The target is a SAM-dependent methyltransferase.

Target sequence: MRRDRVNARLRAVAAAIPEDAGSVADVGAGDGQLARHLSASGRRVVASERLPGPFQRLRESSPSLDCRLGDGLSVLRPAEVECVVMAGMGGCTIAGVLRASLAASPGLVSALRCLVLQPQQSAGELVEWLRAAGFRYLASAEASDRGRSYTVLVVQPPA

Starting minibinder sequence: MSAWEKILEEWSKYTQEQVYEMANEFTDSFIDELKEYFKQLNEEAGDEEYAGKLTEEQKIFVDEVFNYLEEGFDDLIDDAFEEIEKRKAAQ

Co-folded model of the target and the binder:
């Protein structure tokens, strides 16, 4: 049985979310560890996965969370949450999700207070794409875990 | 002796952090090779737009391979050191 470990990477992601943000979507929530942590702090949390297998595991591990099956931000309605978190996926993947969302539902992206993004790799490509797409940079942080450094980015959607 | 027992014996000679570092070096090297493989394929296909580059789909695929390797190694190393520490405590 896999031990649930307190992960420095996920703590850095959680700390980057504004303390007064009452609602958050954890997109690509995995087994729900971050989403459950955010919910325990009193926030309303939506947790999503794109594939049925991971989604079933998310639901089983997190029966009290609002778990949704769907690709990227498509699981959300505009202004349904203040912040979106995408952590634990690659930077090119994050950029792809945001590109698709801007094309399909620009109001969804523009209504977000901020996004907290944590790429496992390809952070440089993500940063470059965000700048070119007009996202506004608010903050960054670094966390180390299991011999790797991870960047946590806090950005605002384009106006 | 099983492969698992041989791994526990060998890895007990290192710290858990050292083993993460070894796995990370392997992962990074493999990812570099995978990227070069895709660049070679694009060049051989005569794809002038992507000569020396990865397509967006290839980049996403590489991201996914990285995630699988990272998770797989993290899981194995965590399980192995949990058992190694358990055995040390029993001595």
């Amino acid at each position: 049985m896999r031990r649930d470990r307190v992960n420095a990477r996920l703590r850095a992601v959680a700390a980057a979310i504004p303390e007064d943000a009452g609602s958050v979507a954890d997109v690509g929530a995995g087994d729900g560890q971050l989403a459950r942590h955010l919910s325990a702090s009193g926030r309303r949390v939506v947790a999503s996965e794109r594939l049925p297998g991971p989604f079933q595991r998310l639901r089983e591990s997190s029966p009290s969370l609002d778990c949704r099956l769907g690709d990227g931000l498509s699981v959300l309605r505009p202004a349904e949450v203040e912040c979106v978190v995408m952590a634990g996926m690659g930077g090119c993947t994050i950029a792809g999700v945001l590109r698709a969302s801007l094309a399909a539902s620009p109001g969804l992206v523009s209504a977000l207070r901020c996004l907290v993004l944590q790429p496992q790799q390809s952070a440089g490509e993500l940063v470059e794409w965000l700048r070119a797409a007009g996202f506004r940079y608010l903050a960054s942080a670094e966390a180390s875990d299991r011999g790797r450094s991870y960047t946590v980015l806090v950005v605002q959607p384009p106006a | 002796m099983s492969a698992w027992e041989k791994i526990l014996e060998e890895w007990s000679k290192y710290t858990q952090e050292q083993v993460y570092e070894m796995a990370n070096e392997f992962t990074d090297s493999f990812i570099d090779e995978l990227k070069e493989y895709f660049k070679q394929l694009n060049e051989e296909a005569g794809d002038e737009e992507y000569a020396g580059k990865l397509t967006e789909e290839q980049k996403i695929f590489v991201d996914e391979v990285f995630n699988y390797l990272e998770e797989g190694f993290d899981d194995l190393i965590d399980d192995a050191f949990e058992e190694i520490e358990k055995r040390k405590a029993a001595q």

All structures and binding effects described here are computed predictions, not measurements.

## Design 1: E17N and E70K

Binder Glu17 has no steady target contact, while Glu70, on helix 3, hydrogen-bonds to target Gln120 and Tyr150 and forms a salt bridge with Arg148. Against the starting sequence, our first working design, the variant is at a predicted disadvantage. Lys70 lies against Arg148, so repulsion probably replaces attraction, and neither change is kept.

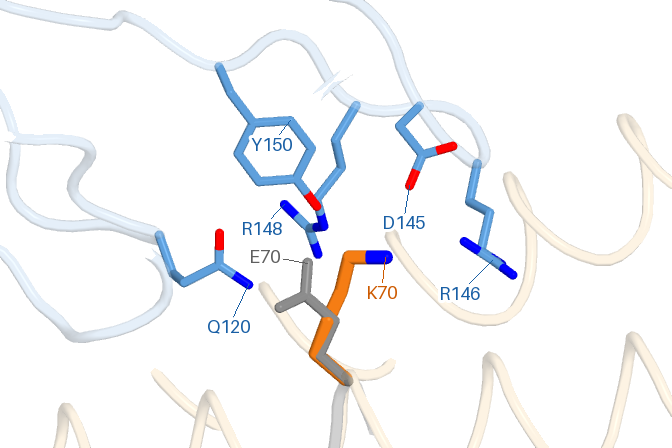
E70K, with the old side chain gray, the new one orange, and target residues including Gln120, Arg148 and Tyr150 blue. The close-ups each come from a single predicted structure, whose polar contacts are dashed; the text goes by what most predictions agree on, which may be fewer bonds.

## Design 2: E17K and F66I

Alongside the non-contacting Glu17, this changes binder Phe66, which rests against target Gln120, Gln121 and Arg148. The pair produces much weaker predicted binding. No reliable pose emerges, so I can only suspect that branched isoleucine fits poorly where the flat ring sat.

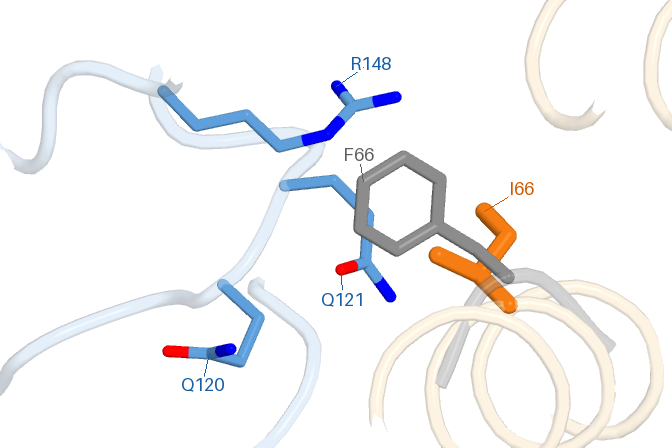
F66I with target Gln120, Gln121 and Arg148.

## Design 3: D28E and E56D

Binder Asp28, on helix 2, forms a salt bridge with target Arg148, and binder Glu56 grazes target Arg99. Under these changes, modelled binding is far worse. Asp56 still grazes Arg99, but Glu28 loses the bridge, and Arg148 also loses binder Phe66's packing and its hydrogen bond to binder Asn24's backbone. The longer acid may unsettle that arginine, though neither change is tested alone.

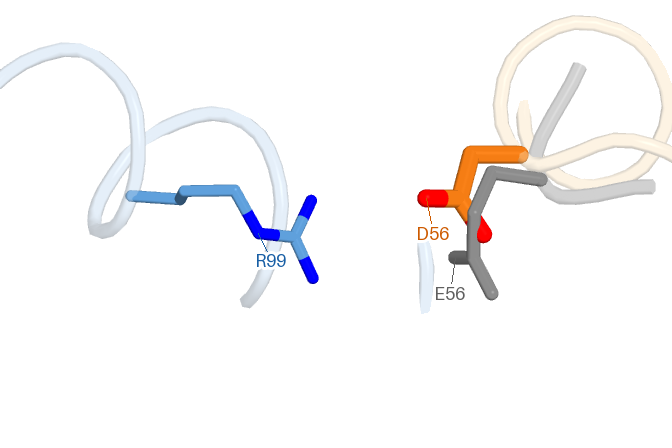
E56D with target Arg99.

## Design 4: Q16M and E70M

Binder Gln16 has no steady partner, whereas Glu70 bonds to target Gln120, Arg148 and Tyr150. The predicted interaction suffers. Met70 leans on Arg148 without those polar bonds, and binder Asp63 loses a hydrogen bond to target Thr93. Either loss could contribute.

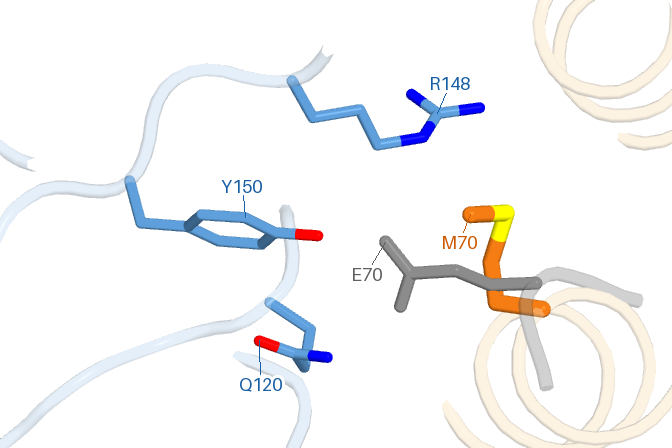
E70M with target Gln120, Arg148 and Tyr150.

## Design 5: E56L and D74E

On binder helix 3, Glu56 brushes target Arg99 and Asp74 sits against target Arg146. The variant is predicted to bind less strongly than the working design. Leu56 makes only glancing contacts, and Glu74 gains a salt bridge to Arg146, but binder Asp63 again loses a bond to target Thr93. An added charge pair may not repay a disturbance elsewhere.

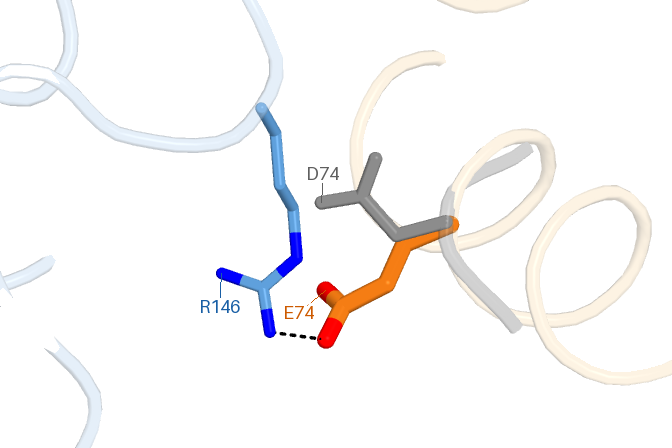
D74E with target Arg146.

## Design 6: E70K and D78E

Both binder acids form salt bridges, Glu70 with target Arg148 and Asp78 with target Arg146. The predicted advantage goes to the working design. Glu78 now bridges target Arg2 as well, and Lys70 hydrogen-bonds to the Arg146 backbone, but its positive charge beside Arg148 plausibly outweighs these gains.

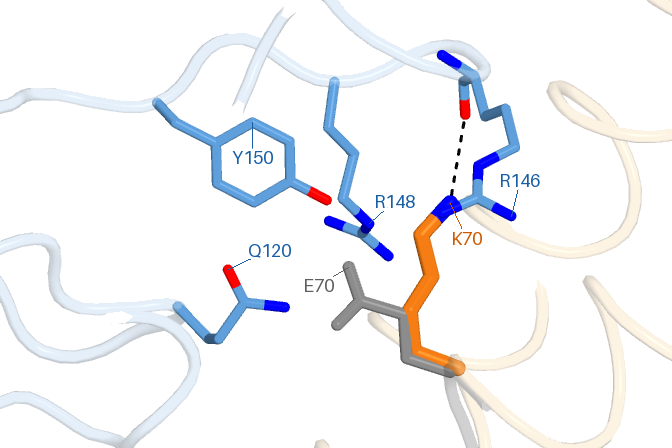
E70K with target Gln120, Arg146, Arg148 and Tyr150.

## Design 7: N24H and F66V

Binder Asn24 hydrogen-bonds to target Arg148 and the Arg146 backbone, while binder Phe66 covers target Gln120, Gln121 and Arg148. Replacing both produces much weaker computed binding. There is no trustworthy pose to inspect. Valine branches near the backbone as isoleucine does, suggesting the same problem as in design 2, but His24 may share the blame.

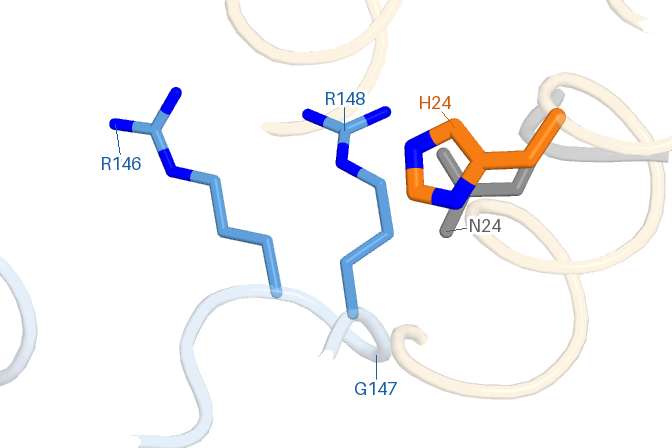
N24H with target Arg146, Gly147 and Arg148.

## Design 8: N24Q and D74E

Each side chain grows by a methylene: binder Asn24, which bonds to target Arg146 and Arg148, and binder Asp74, which touches Arg146. With these changes, predicted binding is worse. Glu74 gains its salt bridge, and Gln24 still holds the Arg146 backbone, but its hydrogen bonds to Arg148 are gone. Asparagine's shorter reach may suit this spot better.

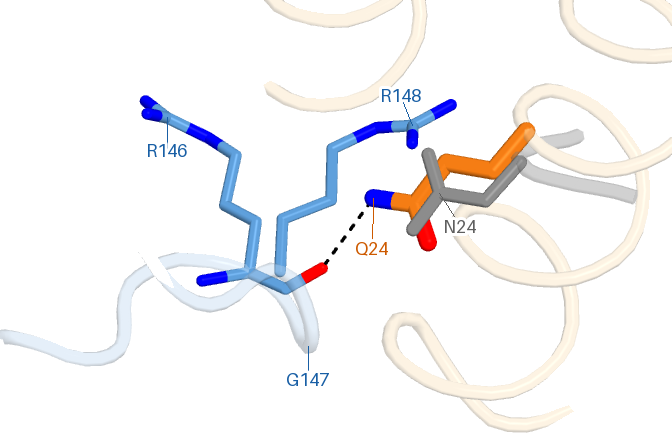
N24Q with target Arg146, Gly147 and Arg148.

## Design 9: E17D and E70R

Binder Glu17 makes no lasting contact, and Glu70 pairs with target Arg148 while bonding to Gln120 and Tyr150. The modelled interaction suffers badly. Arg70 keeps a bond to Tyr150 but presses its charge against Arg148, and binder Lys59 loses its salt bridge to target Glu125. I suspect the bulky cation shifts how helix 3 sits.

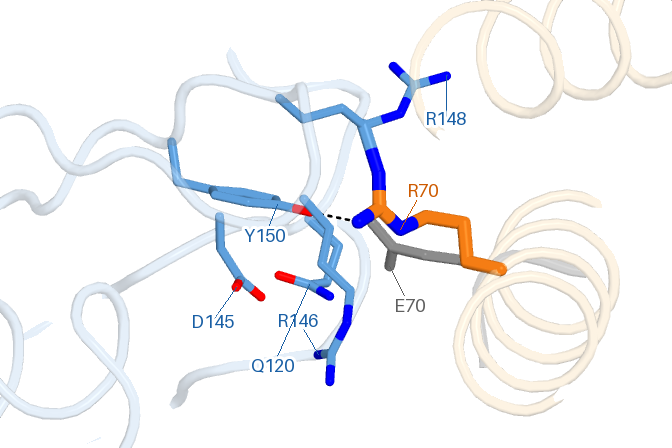
E70R with target residues including Gln120, Arg148 and Tyr150.

## Design 10: E17R and D74E

Of these two binder residues, only Asp74 steadily touches the target, at Arg146. In the prediction, this variant seems to bind less strongly than the working design. Arg17 finds no partner, and Glu74 bridges to Arg146 but also approaches target Asp145, which may repel it. D74E has now accompanied three different changes without a net benefit.

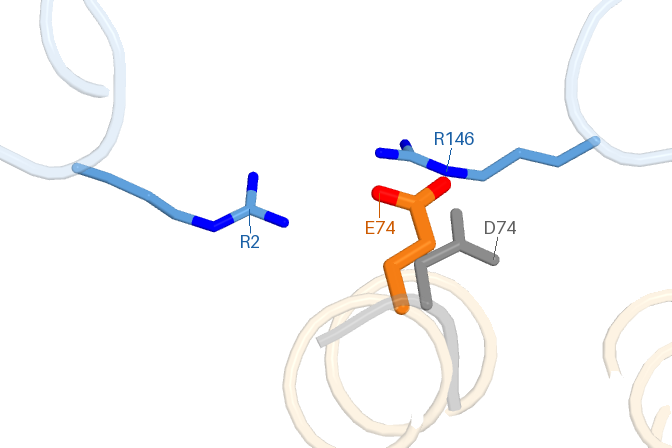
D74E with target Arg2 and Arg146.

## Design 11: F66H and D74N

Binder Phe66 contacts target Gln120, Gln121 and Arg148, and binder Asp74 contacts target Arg146. Predicted binding is a tie, so the working design stays. His66 rests on Gln121 alone, and Asn74 still meets Arg146. Binder Asn67 gains a hydrogen bond to the target Gly88 backbone, while binder Asp63 loses bonds to target Thr93 and Gln121. Gains and losses may cancel, and a smaller flat ring appears tolerable.

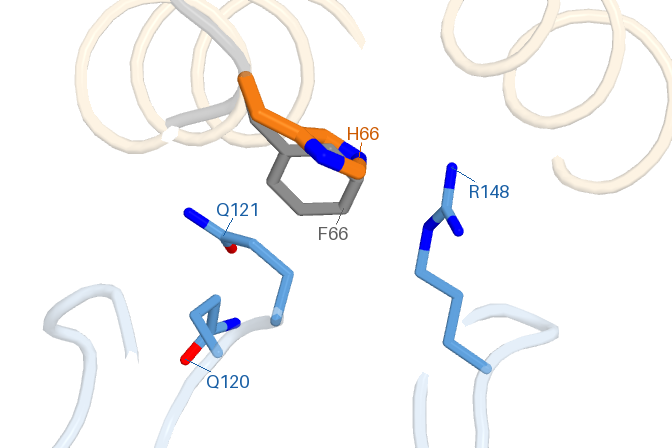
F66H with target Gln120, Gln121 and Arg148.

## Design 12: Q16W and T27D

On binder helix 2, Gln16 has no stable contact and Thr27 only skims target Arg148. These changes produce far weaker predicted binding. The complex has no dependable pose, and the sparse original contacts do not explain why.

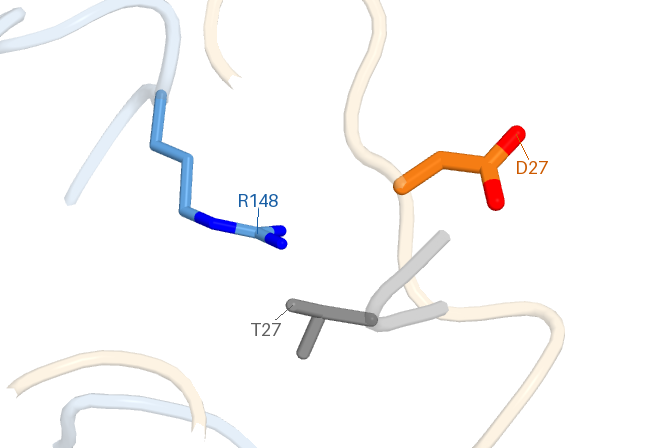
T27D with target Arg148, the variant laid onto the working design's pose.

## Design 13: F66Y and D78E

Binder Phe66 lies across target Gln120, Gln121 and Arg148, and binder Asp78 pairs with target Arg146. Under these changes, computed binding is worse. Tyr66 keeps the packing and adds a hydrogen bond to Arg148, Glu78 trades Arg146 for target Arg2, and binder Asp75 picks up target Arg3. Leaving Arg146 or accommodating the hydroxyl may be costly, but the contacts give no clear answer.

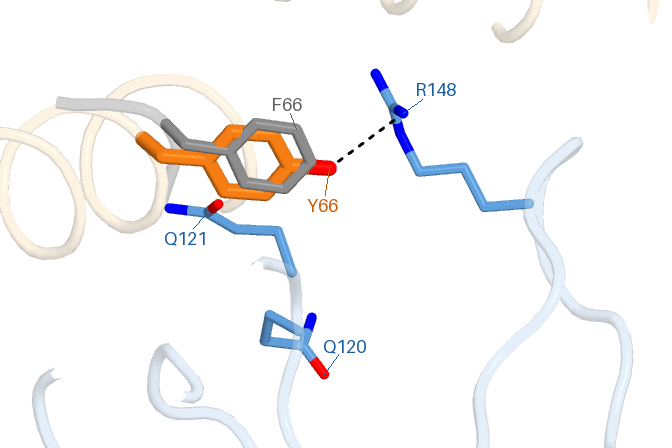
F66Y with target Gln120, Gln121 and Arg148.

## Design 14: W4Y and D63E

Binder Trp4, on helix 1, has no steady target contact. Binder Asp63 nestles against target Gly90 and Cys92, hydrogen-bonding to the Cys92 and Thr93 backbone and to the Thr93, Gln121 and Ser122 side chains. The predicted interaction benefits, and both changes enter the working design.

Glu63 gives up Gln121 but adds the backbone of target Gly91, and binder Asn67 reaches the target Gly88 backbone. Gly91 to Thr93 begin a target helix, where exposed backbone NH groups typically welcome a carboxylate. The longer acid probably caps that helix better, despite nearing target Glu125. Tyr4 makes no steady contact, so D63E is the likelier cause, though it is not isolated.

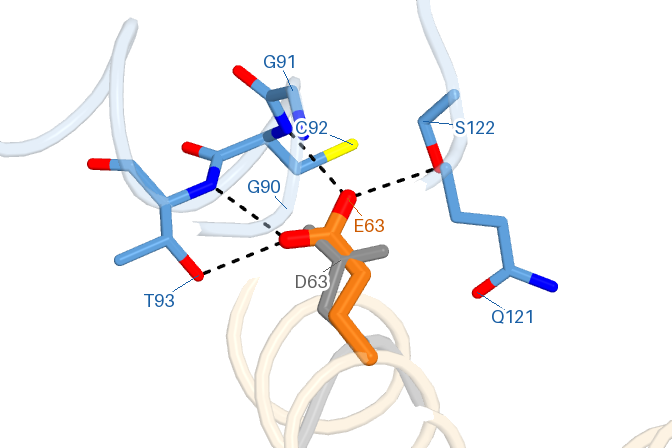
D63E with target Gly90, Gly91, Cys92, Thr93, Gln121 and Ser122.

## Design 15: V62I and E70L

Binder Val62 just brushes target Gln121, while binder Glu70 bonds to target Gln120, Arg148 and Tyr150. The variant is expected to bind about as strongly as the working design, and is not kept. Ile62 has no steady contact, and Leu70 only skims the glutamate's former partners. Binder Glu63 is no longer close to target Glu125, which may compensate. In this background, the acid at position 70 appears dispensable.

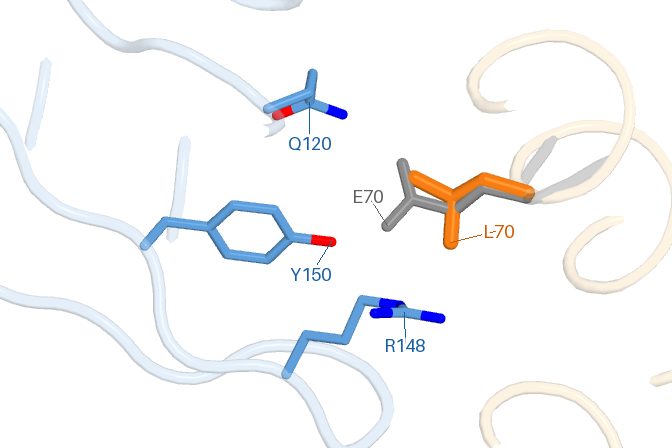
E70L with target Gln120, Arg148 and Tyr150.

## Design 16: V62I and F66H

Binder Val62 grazes target Gln121, which binder Phe66 also contacts along with target Gln120 and Arg148. The predicted advantage goes to the variant, which becomes the working design.

Ile62 makes no steady contact, and His66 touches only Gln121. Around them, binder Asn67 hydrogen-bonds to Gln121, binder Ile60 settles on target Thr93, and binder Glu70 packs against Arg148. Binder Glu63 is clear of target Glu125, although Arg148 loses its links to binder Asp28 and the Asn24 backbone. The smaller ring may let helix 3 seat better. Each change previously appeared in a tie, so neither earns the credit alone.

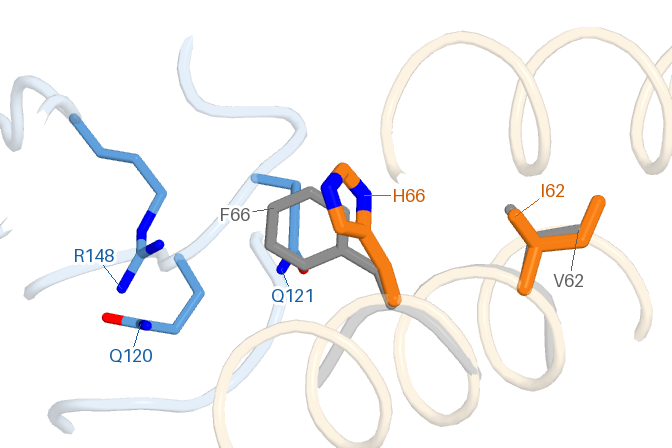
F66H and V62I with target Gln120, Gln121 and Arg148.

## Design 17: E5D and E21Q

Neither binder Glu5 nor Glu21 steadily touches the target. Changing them leaves predicted binding essentially unaltered, and the working design stays. Asp5 finds no partner and Gln21 merely grazes target Gly147, so both probably matter little to the interface.

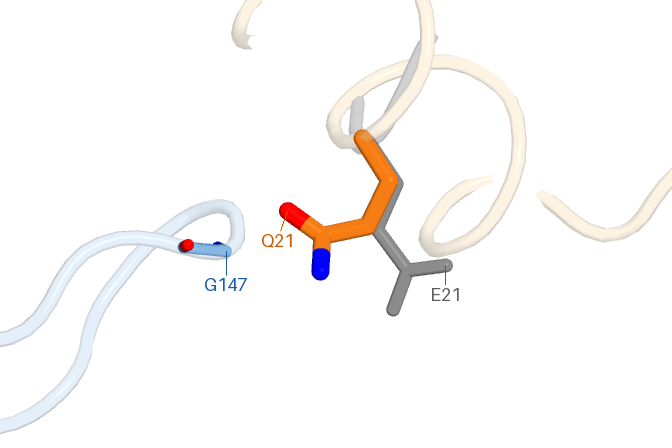
E21Q with target Gly147.

## The resulting binder

Design 16 is the best overall, carrying W4Y, V62I, D63E and F66H, and is predicted to bind better than the start, with a confidently modelled interface.

Final sequence: MSAYEKILEEWSKYTQEQVYEMANEFTDSFIDELKEYFKQLNEEAGDEEYAGKLTEEQKIFIEEVHNYLEEGFDDLIDDAFEEIEKRKAAQ

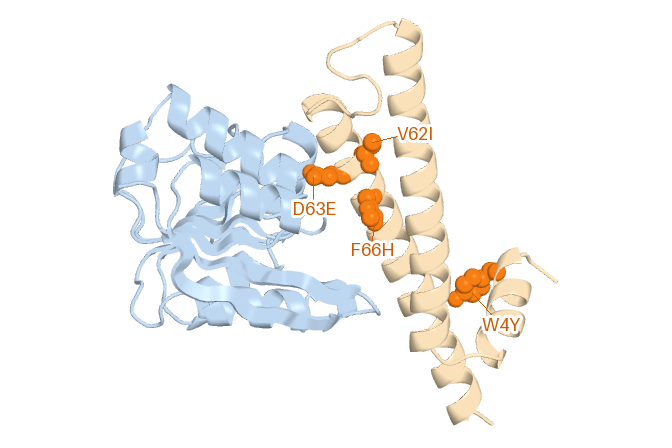
The whole final complex, with the target pale blue, the binder pale orange, and side chains that differ from the start as orange spheres.

## What this target wants

The predictions favor an interface carried mainly by binder helix 3. Glutamate at position 63 meets the backbone of target Gly91 to Thr93, with binder Lys59 and Ile60 against target Cys92. Binder Lys59 and Glu64 pair with target Glu125 and Arg50, respectively. Position 66 suits a flat ring against target Gln121, best as histidine alongside binder Ile62 and Glu63, while binder Asn67 supplies hydrogen bonds nearby.

The remaining target surface is rich in arginine. Binder Glu70, Asp74, Asp75, Asp78, Asp79 and Glu82 form an acidic stripe facing target Arg148, Arg146, Arg3 and Arg2. From binder helix 2, Tyr20 rests on Arg146, and the short amide of Asn24 bonds to Arg146 and Arg148.

The predictions argue against a positive charge at binder position 70, although leucine is tolerated in one background, and against isoleucine, valine or tyrosine at 66. Designs with larger side chains at 24, 28, 74 or 78 also fare worse, as does Q16W with T27D, though paired changes leave individual blame uncertain. Extra reach appears to pay at position 63, where it finds target backbone, but an additional salt bridge does not guarantee better predicted binding.